Researcher: A histidine on one helix of our target, a dioxygenase, sits ringed by side chains from a nanobody binder. Both chains are numbered sequentially, without antibody numbering.

Target: MRPIFHLSFPVTNMETAIHFYVSHLGAEVGRQAETFTDILLFGAQITLQNDSGNVTAPMPRSRHFGATIAWDHWERLAHAFKDEAFVVEPAKVSYQGQPIEQGKFMLRDPSSNFIEIKAYRSPSDVLGALADQ

Starting nanobody: QVQLQESGGGLVQAGGSLRLSCAASGTILSRNAAGWYRQAPGKERELVAGILSAGLRTYADSVKGRFTISRDNAKNTVYLQMNSLKPEDTAVYYCAVYERLDEETPLRITYWGQGTQVTVSS

A model of the two together, with the target as the first chain:
């Protein structure tokens, strides 16, 4: 079996967190227990921990996770999300005209965790073989 | 265009009940996840209840045990039954539906209704 990326973080309220990830990001619910719920998201297993006392707020913006997606999907999402309250960094394109040209926007979940959705204009120039996945 | 219409709001005394309805044409509310949110003056819009895939239902702690979300697929309608209402429940209530961006990505677009006022007097 290939390694599957795994991430774990605390949430302030489990049902509100599940709602956010399932309804907006299309996560699928996996194992559920009293102290945690797994979700499948971005091809990864993410464990939501029922551990509100260890939520970091404010969260530094450098601590985030997310996905790099195709440019045309990124543009459609950037447009669709532009007025949503959970968008904390609006869509921005950087390095225009350069091989590293990128678009990104950042979401905040109900527990101050940050999710960055990113795209590269030329994915193979930045991601190499990962661009073919 | 997706258009959601809430109804059933109004003035009610504390301890009373209301049932909110959210209707749309077609099948969008019967085929997609949906939710109820509320916004009181000076506050951020907050989740109240959700009806998600595989029958999963989610509730805010402040309404658990008092509110019930349900759906009538034949009528393409989502309901919020609100019992034991409190003055703190006073807000504009909004219906939301989460439609897939496309077949290739699970990410979703949120469509919002116009809102219905609920006022709970003591």
């Amino acid at each position: 079996m290939r390694p599957i990326f795994h991430l774990s973080f605390p949430v302030t309220n489990m049902e509100t967190a599940i709602h956010f990830y399932v309804s907006h990001l299309g996560a699928e619910v996996g194992r559920q227990a009293e102290t945690f719920t797994d979700i499948l998201l971005f091809g990864a297993q993410i464990t939501l921990q029922n551990d509100s006392g260890n939520v970091t707020a404010p969260m530094p913006r450098s601590r985030h996770f997310g996905a790099t997606i195709a440019w045309d999907h990124w543009e459609r999402l950037a447009h669709a999300f532009k007025d949503e309250a959970f968008v904390v960094e609006p869509a921005k394109v950087s390095y225009q005209g350069q091989p590293i040209e990128q678009g990104k926007f950042m979401l905040r979940d109900p527990s101050s965790n940050f999710i960055e959705i990113k795209a590269y204009r030329s994915p193979s120039d930045v991601l190499g073989a990962l661009a073919d996945q | 265009q997706v258009q959601l219409q809430e109804s059933g709001g109004g003035l009610v005394q504390a301890g009373g009940s209301l049932r909110l309805s959210c209707a749309a044409s077609g099948t969008i509310l019967s085929r997609n996840a949906a939710g109820w949110y509320r916004q009181a003056p000076g506050k951020e819009r907050e989740l109240v209840a959700g009806i998600l895939s595989a029958g999963l239902r989610t509730y805010a702690d402040s309404v658990k045990g008092r509110f019930t979300i349900s759906r009538d697929n034949a009528k393409n309608t989502v309901y919020l039954q609100m019992n034991s209402l409190k003055p703190e429940d006073t807000a504009v209530y909004y219906c939301a539906v989460y439609e897939r961006l496309d077949e290739e990505t699970p990410l979703r677009i949120t469509y919002w209704g116009q809102g219905t006022q609920v006022t709970v007097s003591s």

Modeller: That is the target's His19. All structures and outcomes here are computed, and none has been checked by experiment. Substitutions are always in the binder, and the partners I name belong to the target.

Researcher: What do G35P, S53K and R108L do together? Gly35 grazes His19 and Ser53 grazes Val22. Arg108, in CDR3, lies against Ser23 and His24, with a backbone hydrogen bond to the latter.

Modeller: Predicted affinity decreases sharply, and no reliable pose emerges. Proline might distort CDR1, but the three effects cannot be separated.

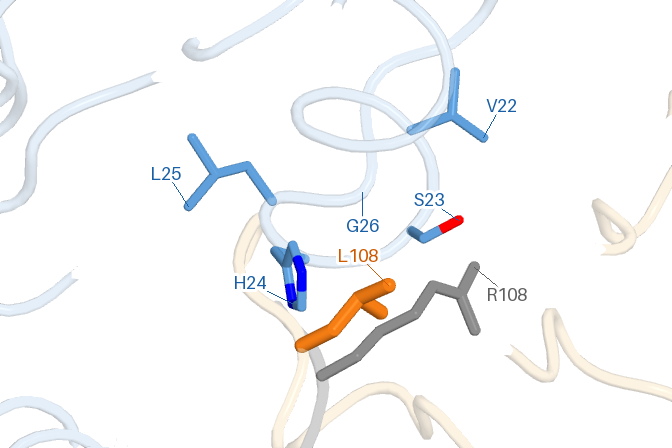
R108L near target Ser23 and His24, with the old side chain gray, the new one orange and the target blue. Throughout, dashed lines are the polar contacts of just the one model drawn; the description keeps to bonds found in a majority of the models.

Researcher: And T58Y? Thr58, in CDR2, rests on Glu15 and His19 and hydrogen-bonds to His19.

Modeller: The mutant is far less likely to bind, by the model, which cannot place it confidently. A large ring probably cannot fit where threonine meets the helix.

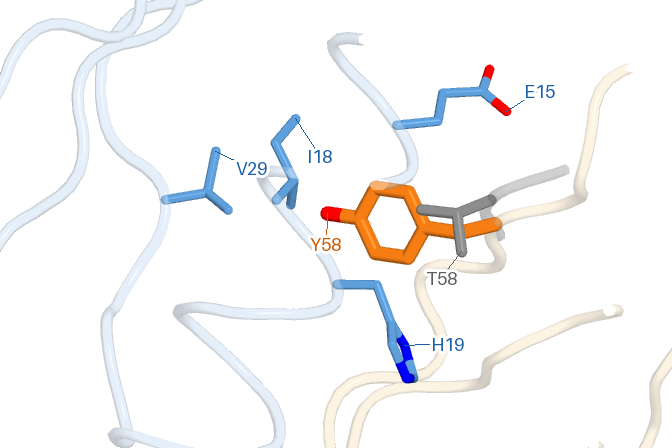
T58Y beside target Glu15 and His19.

Researcher: What about L107T? This CDR3 leucine nestles against Leu25 and Leu77.

Modeller: Predicted affinity decreases greatly, leaving no dependable pose. Shorter, more polar threonine presumably covers those hydrophobic residues poorly.

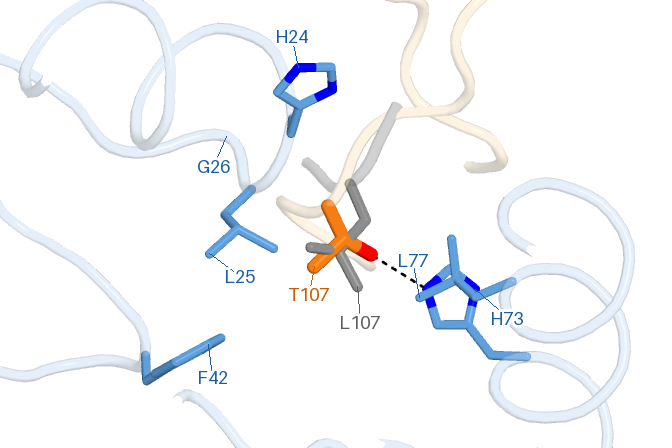
L107T with target Leu25 and Leu77.

Researcher: Tyr98 in CDR3 hydrogen-bonds to His19 and lies across His19, Ser23 and His24. How does Y98S fare?

Modeller: It is much less likely to bind, by the model, and its placement is uncertain. Serine keeps a hydroxyl but probably lacks the reach and surface of the ring.

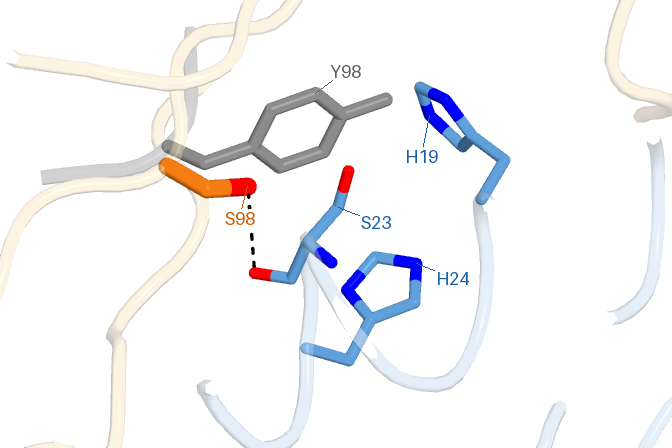
Y98S facing target His19, Ser23 and His24.

Researcher: Take L52M, where the CDR2 leucine presses on His19 and Val22.

Modeller: There is a large decrease in predicted affinity, with no trustworthy pose. Both side chains are hydrophobic, so leucine's branched shape may matter.

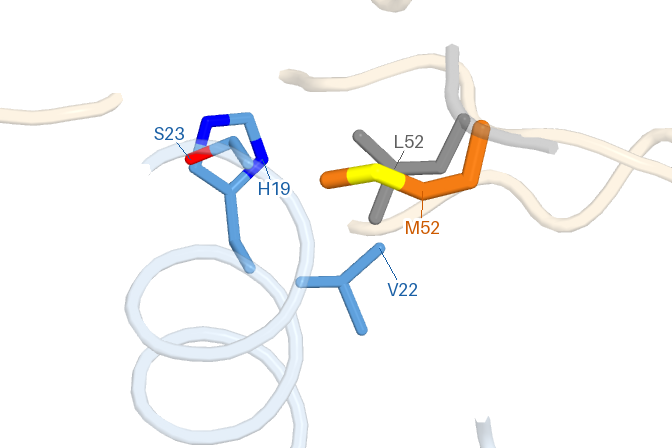
L52M overlaid on the earlier pose, near target His19 and Val22.

Researcher: And L56N? Leu56, also in CDR2, only brushes Ile18 and Val29.

Modeller: Predicted affinity decreases steeply, and no convincing complex forms. Such light contacts hardly explain that, though an amide may suit these nonpolar neighbours badly.

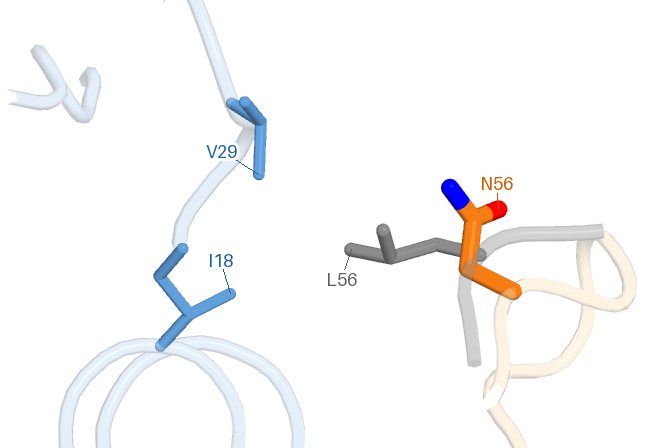
L56N near target Ile18 and Val29.

Researcher: What of T105S, at a CDR3 position with no lasting target contact?

Modeller: Predicted affinity increases, making this the best design so far. Ser105 just reaches His73, and the binder's Leu101 and Asp102 now pack against that histidine. Removing a methyl group may let the loop settle closer.

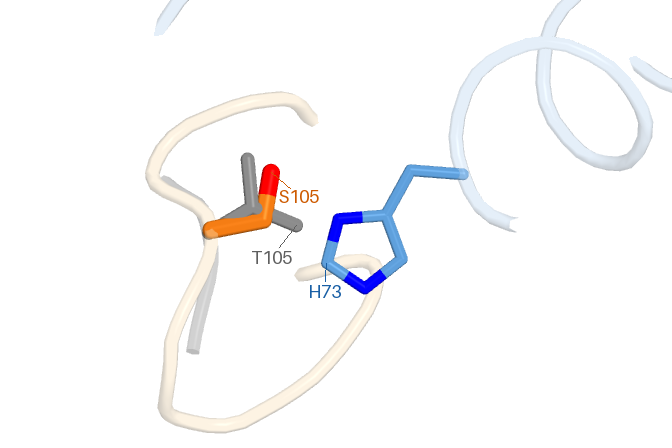
T105S beside target His73.

Researcher: On that background, what does R57T do? Arg57 in CDR2 skims Glu15.

Modeller: The mutant is less likely to bind, by the model. Thr57 still skims Glu15, and the binder's Thr58 gains packing there, so contacts do not explain it. Losing a positive charge near the glutamate might.

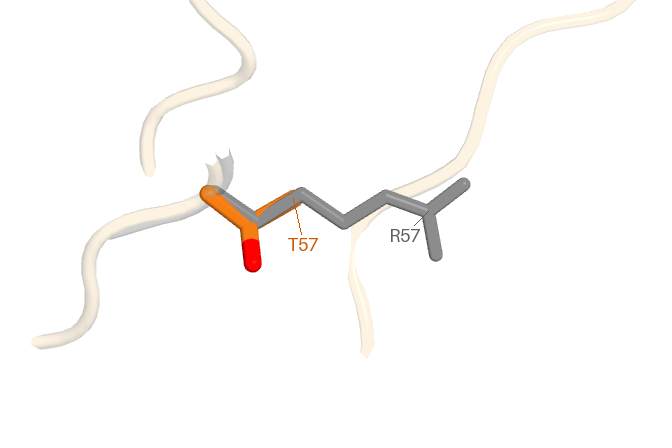
R57T, with no target residue close enough to draw.

Researcher: Consider A34N, L56I and T58S together. Ala34 grazes His19, Leu56 brushes Ile18 and Val29, and Thr58 packs and hydrogen-bonds with His19.

Modeller: Predicted affinity decreases markedly. Asn34 still grazes His19, Ile56 loses steady contact, and Ser58 rests on Glu15 instead. The binder's Tyr37 and Leu52 also lose their hold on His19. New contacts, including a salt bridge from binder Glu44 to the target's Arg108, apparently cannot compensate, though no single substitution can be blamed.

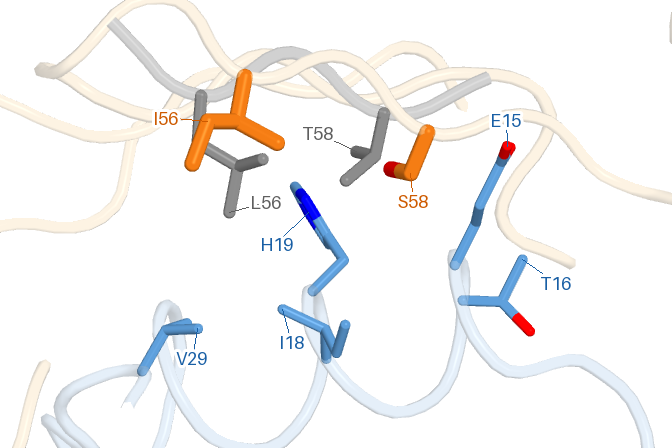
T58S and L56I near target Glu15, Ile18, His19 and Val29.

Researcher: And T58R alone, replacing that same threonine on His19?

Modeller: It is far less likely to bind, by the model, with no settled pose. Arginine could in principle pair with Glu15 but, like tyrosine, is probably too big here.

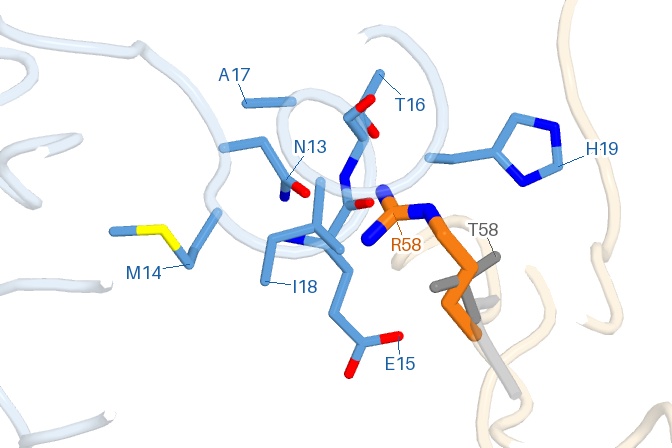
T58R overlaid on the earlier pose, near target Glu15 and His19.

Researcher: How about T58L, D102S and I109R? Thr58 holds His19. In CDR3, Asp102 packs and hydrogen-bonds with His73 and forms a salt bridge with Arg76, while Ile109 rests on Ala80.

Modeller: Predicted affinity decreases heavily, and the pose is unreliable. Leucine cannot supply threonine's hydrogen bond, but the substitutions are not isolated.

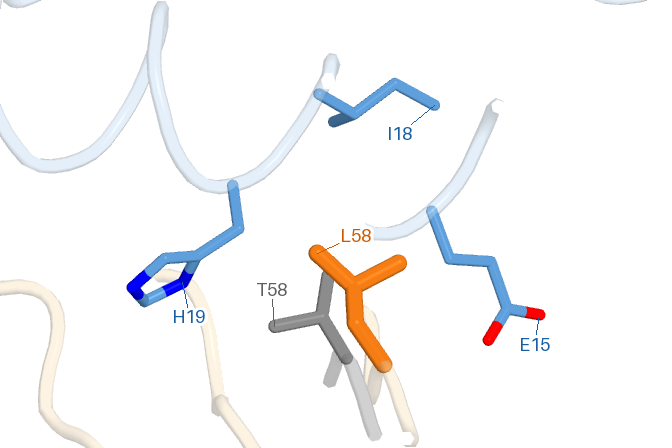
T58L beside target Glu15, Ile18 and His19.

Researcher: What happens with L107F? Leu107 currently touches Leu25, Ile69 and Leu77.

Modeller: This mutant is more likely to bind, by the model, and becomes the best design so far. The ring keeps Leu25 and Leu77 and, leaving Ile69, reaches Phe42, His73, Phe81 and Ile117. The binder's Ser105 gains a hydrogen bond to His73, while Leu101 and Asp102 give up some contacts. Phenylalanine seems to fill a hydrophobic pocket that leucine partly fills and threonine would leave emptier.

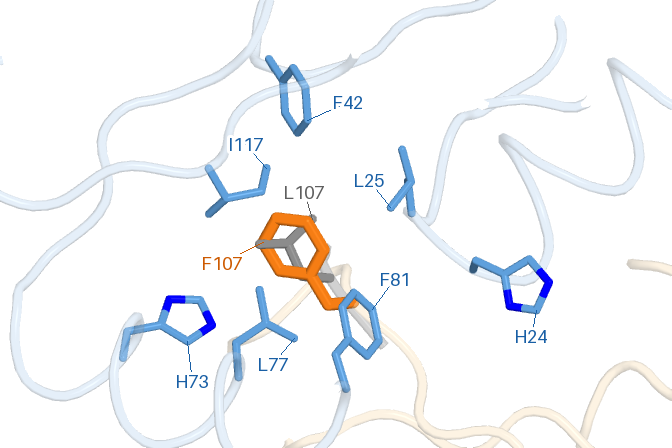
L107F among target Leu25, Phe42, His73, Leu77, Phe81 and Ile117.

Researcher: Now add D102S, E104D and I109R. Asp102 pairs with Arg76, Glu104 has no steady partner, and Ile109 sits on Ala80.

Modeller: Predicted affinity increases, so all three enter the best design so far. Ser102 hydrogen-bonds to Arg76, Asp104 stays free, and Arg109 still covers Ala80. The binder's Phe107 loses Phe81, and its Thr110 loses a hydrogen bond to Glu84. These contacts do not explain the gain or single out a substitution. The result does cast suspicion on T58L in the earlier trio, although the background differs.

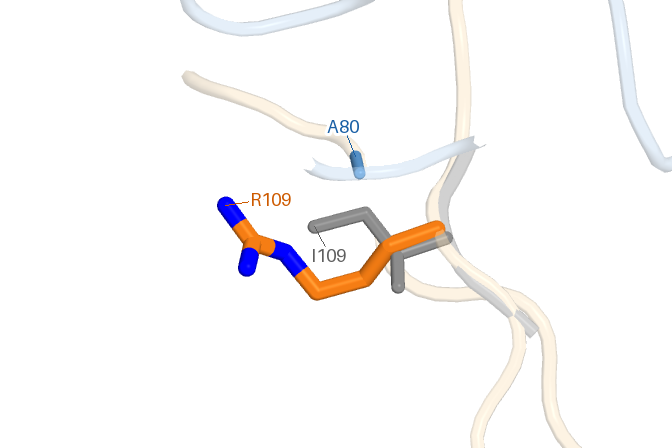
I109R beside target Ala80.

Researcher: And R109N, changing that arginine on Ala80?

Modeller: The mutant is much less likely to bind, by the model. Asn109 scarcely reaches Ala80. Isoleucine and arginine both offer a stretch of hydrocarbon, which probably suits alanine better than a short amide does.

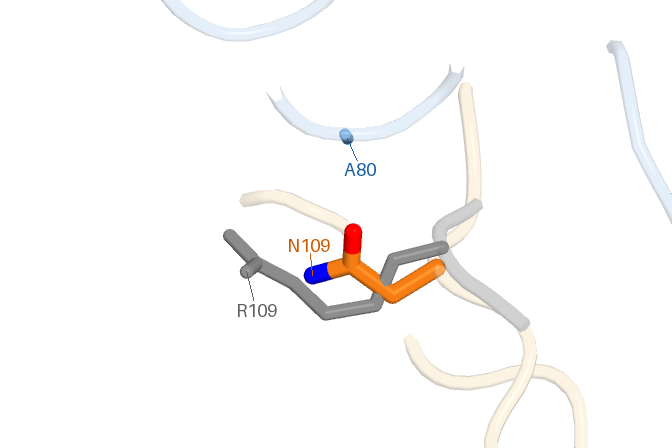
R109N near target Ala80.

Researcher: What about L56I, T58R and L101W? Leu56 brushes Ile18 and Val29, Thr58 contacts Glu15 and His19, and Leu101 in CDR3 leans on Arg76 and Leu77.

Modeller: Predicted affinity decreases sharply, with no credible pose. T58R was already damaging alone, so this says little about the other two.

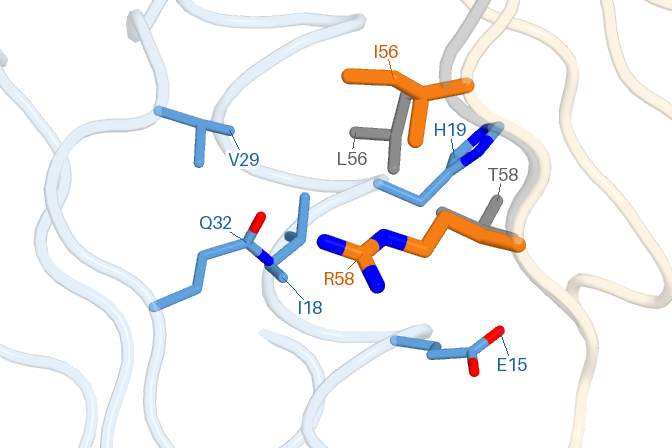
T58R and L56I overlaid on the earlier pose, near target Glu15, Ile18, His19 and Val29.

Researcher: Ser105 now packs and hydrogen-bonds with His73. What does S105H do?

Modeller: It is far less likely to bind, by the model. His105 keeps both interactions and adds Ile69. Despite some other new packing, the binder's Leu101 leaves Arg76, Phe107 leaves His73, and Pro106 loses its backbone hydrogen bond with Gly26. The larger side chain may displace the loop, consistent with serine also beating threonine.

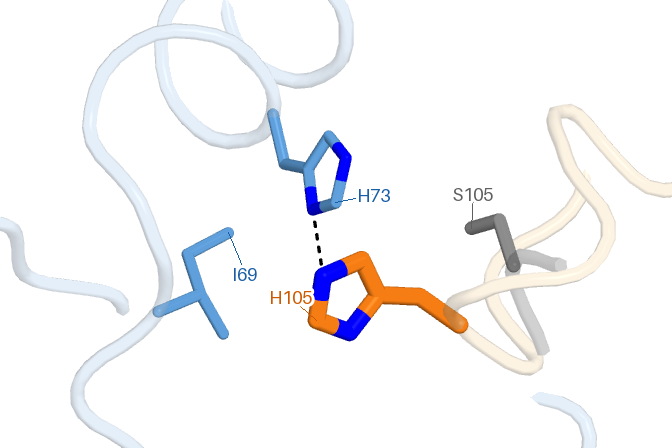
S105H with target Ile69 and His73.

Researcher: And L52E, Y98N and R108K? Leu52 covers His19 and Val22, Tyr98 spans His19, Ser23 and His24, and Arg108 touches Ser23 and bonds to the His24 backbone.

Modeller: Predicted affinity decreases greatly. Glu52 hydrogen-bonds to Ser23, and Asn98 touches only Ser23. Lys108 keeps arginine's contacts and adds a hydrogen bond to the Val22 backbone. Binder positions 52, 58 and 98 all lose His19, which plausibly explains the combined result.

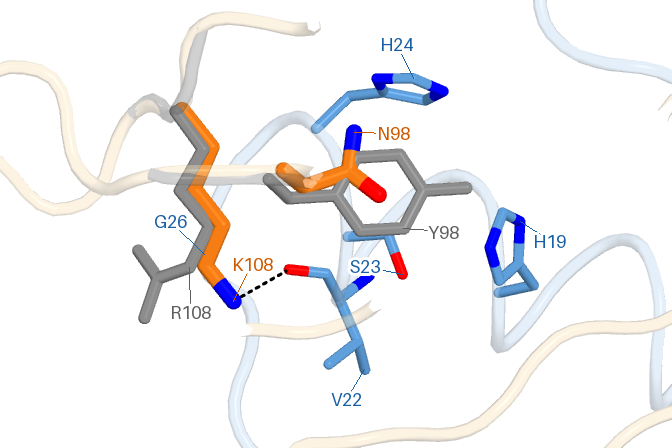
R108K and Y98N near target His19, Val22, Ser23 and His24.

Researcher: What of G50Y, Y98N and L101D? Gly50 in CDR2 grazes His19, Tyr98 spans His19, Ser23 and His24, and Leu101 meets Arg76 and Leu77.

Modeller: The mutant is much less likely to bind, by the model, and has no well-defined pose. Crowding at His19, the missing ring at 98 or a charge beside Leu77 could each contribute.

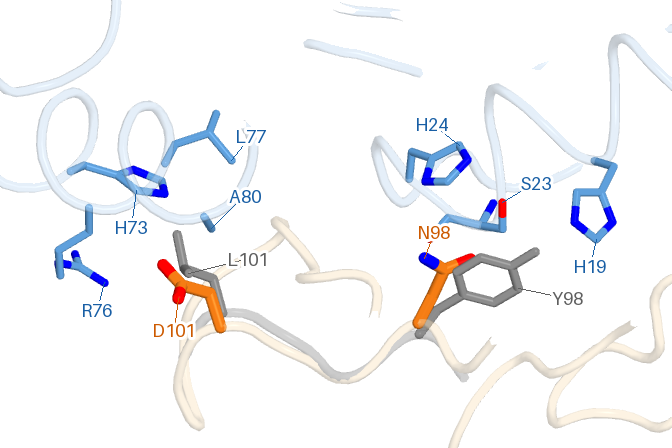
Y98N and L101D overlaid on the earlier pose, near target His19, His24, Arg76 and Leu77.

Researcher: Which design comes out on top?

Modeller: The one carrying D102S, E104D, T105S, L107F and I109R, all in CDR3. Its predicted affinity is far above that of the start, and its modelled interface is confident.

Final nanobody: QVQLQESGGGLVQAGGSLRLSCAASGTILSRNAAGWYRQAPGKERELVAGILSAGLRTYADSVKGRFTISRDNAKNTVYLQMNSLKPEDTAVYYCAVYERLSEDSPFRRTYWGQGTQVTVSS

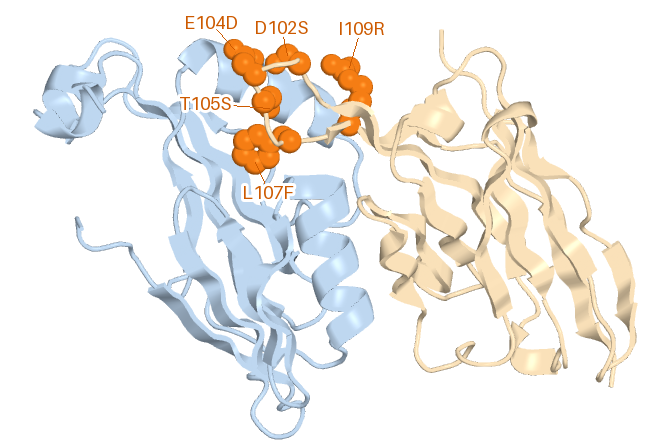
The final complex, with the target pale blue, the binder pale orange and the changed side chains as orange spheres.

Researcher: So what does this target want from a binder?

Modeller: The predictions favor keeping the target's His19 enclosed, with hydrogen bonds from the binder's Tyr37, Thr58 and Tyr98 and packing from Leu47 and Leu52. Nearby, they favor retaining Leu56 and Arg57. In CDR3 they favor an aromatic ring at 107 for the pocket around the target's Leu25, Phe42 and Leu77, a small serine at 105 beside His73, and enough hydrocarbon at 109 to cover Ala80. A salt bridge to Arg76 appears dispensable. They disfavor bulk at binder positions 58 and 105, short polar side chains at 56, 98, 107 and 109, and even a similar hydrophobic replacement, methionine, at 52.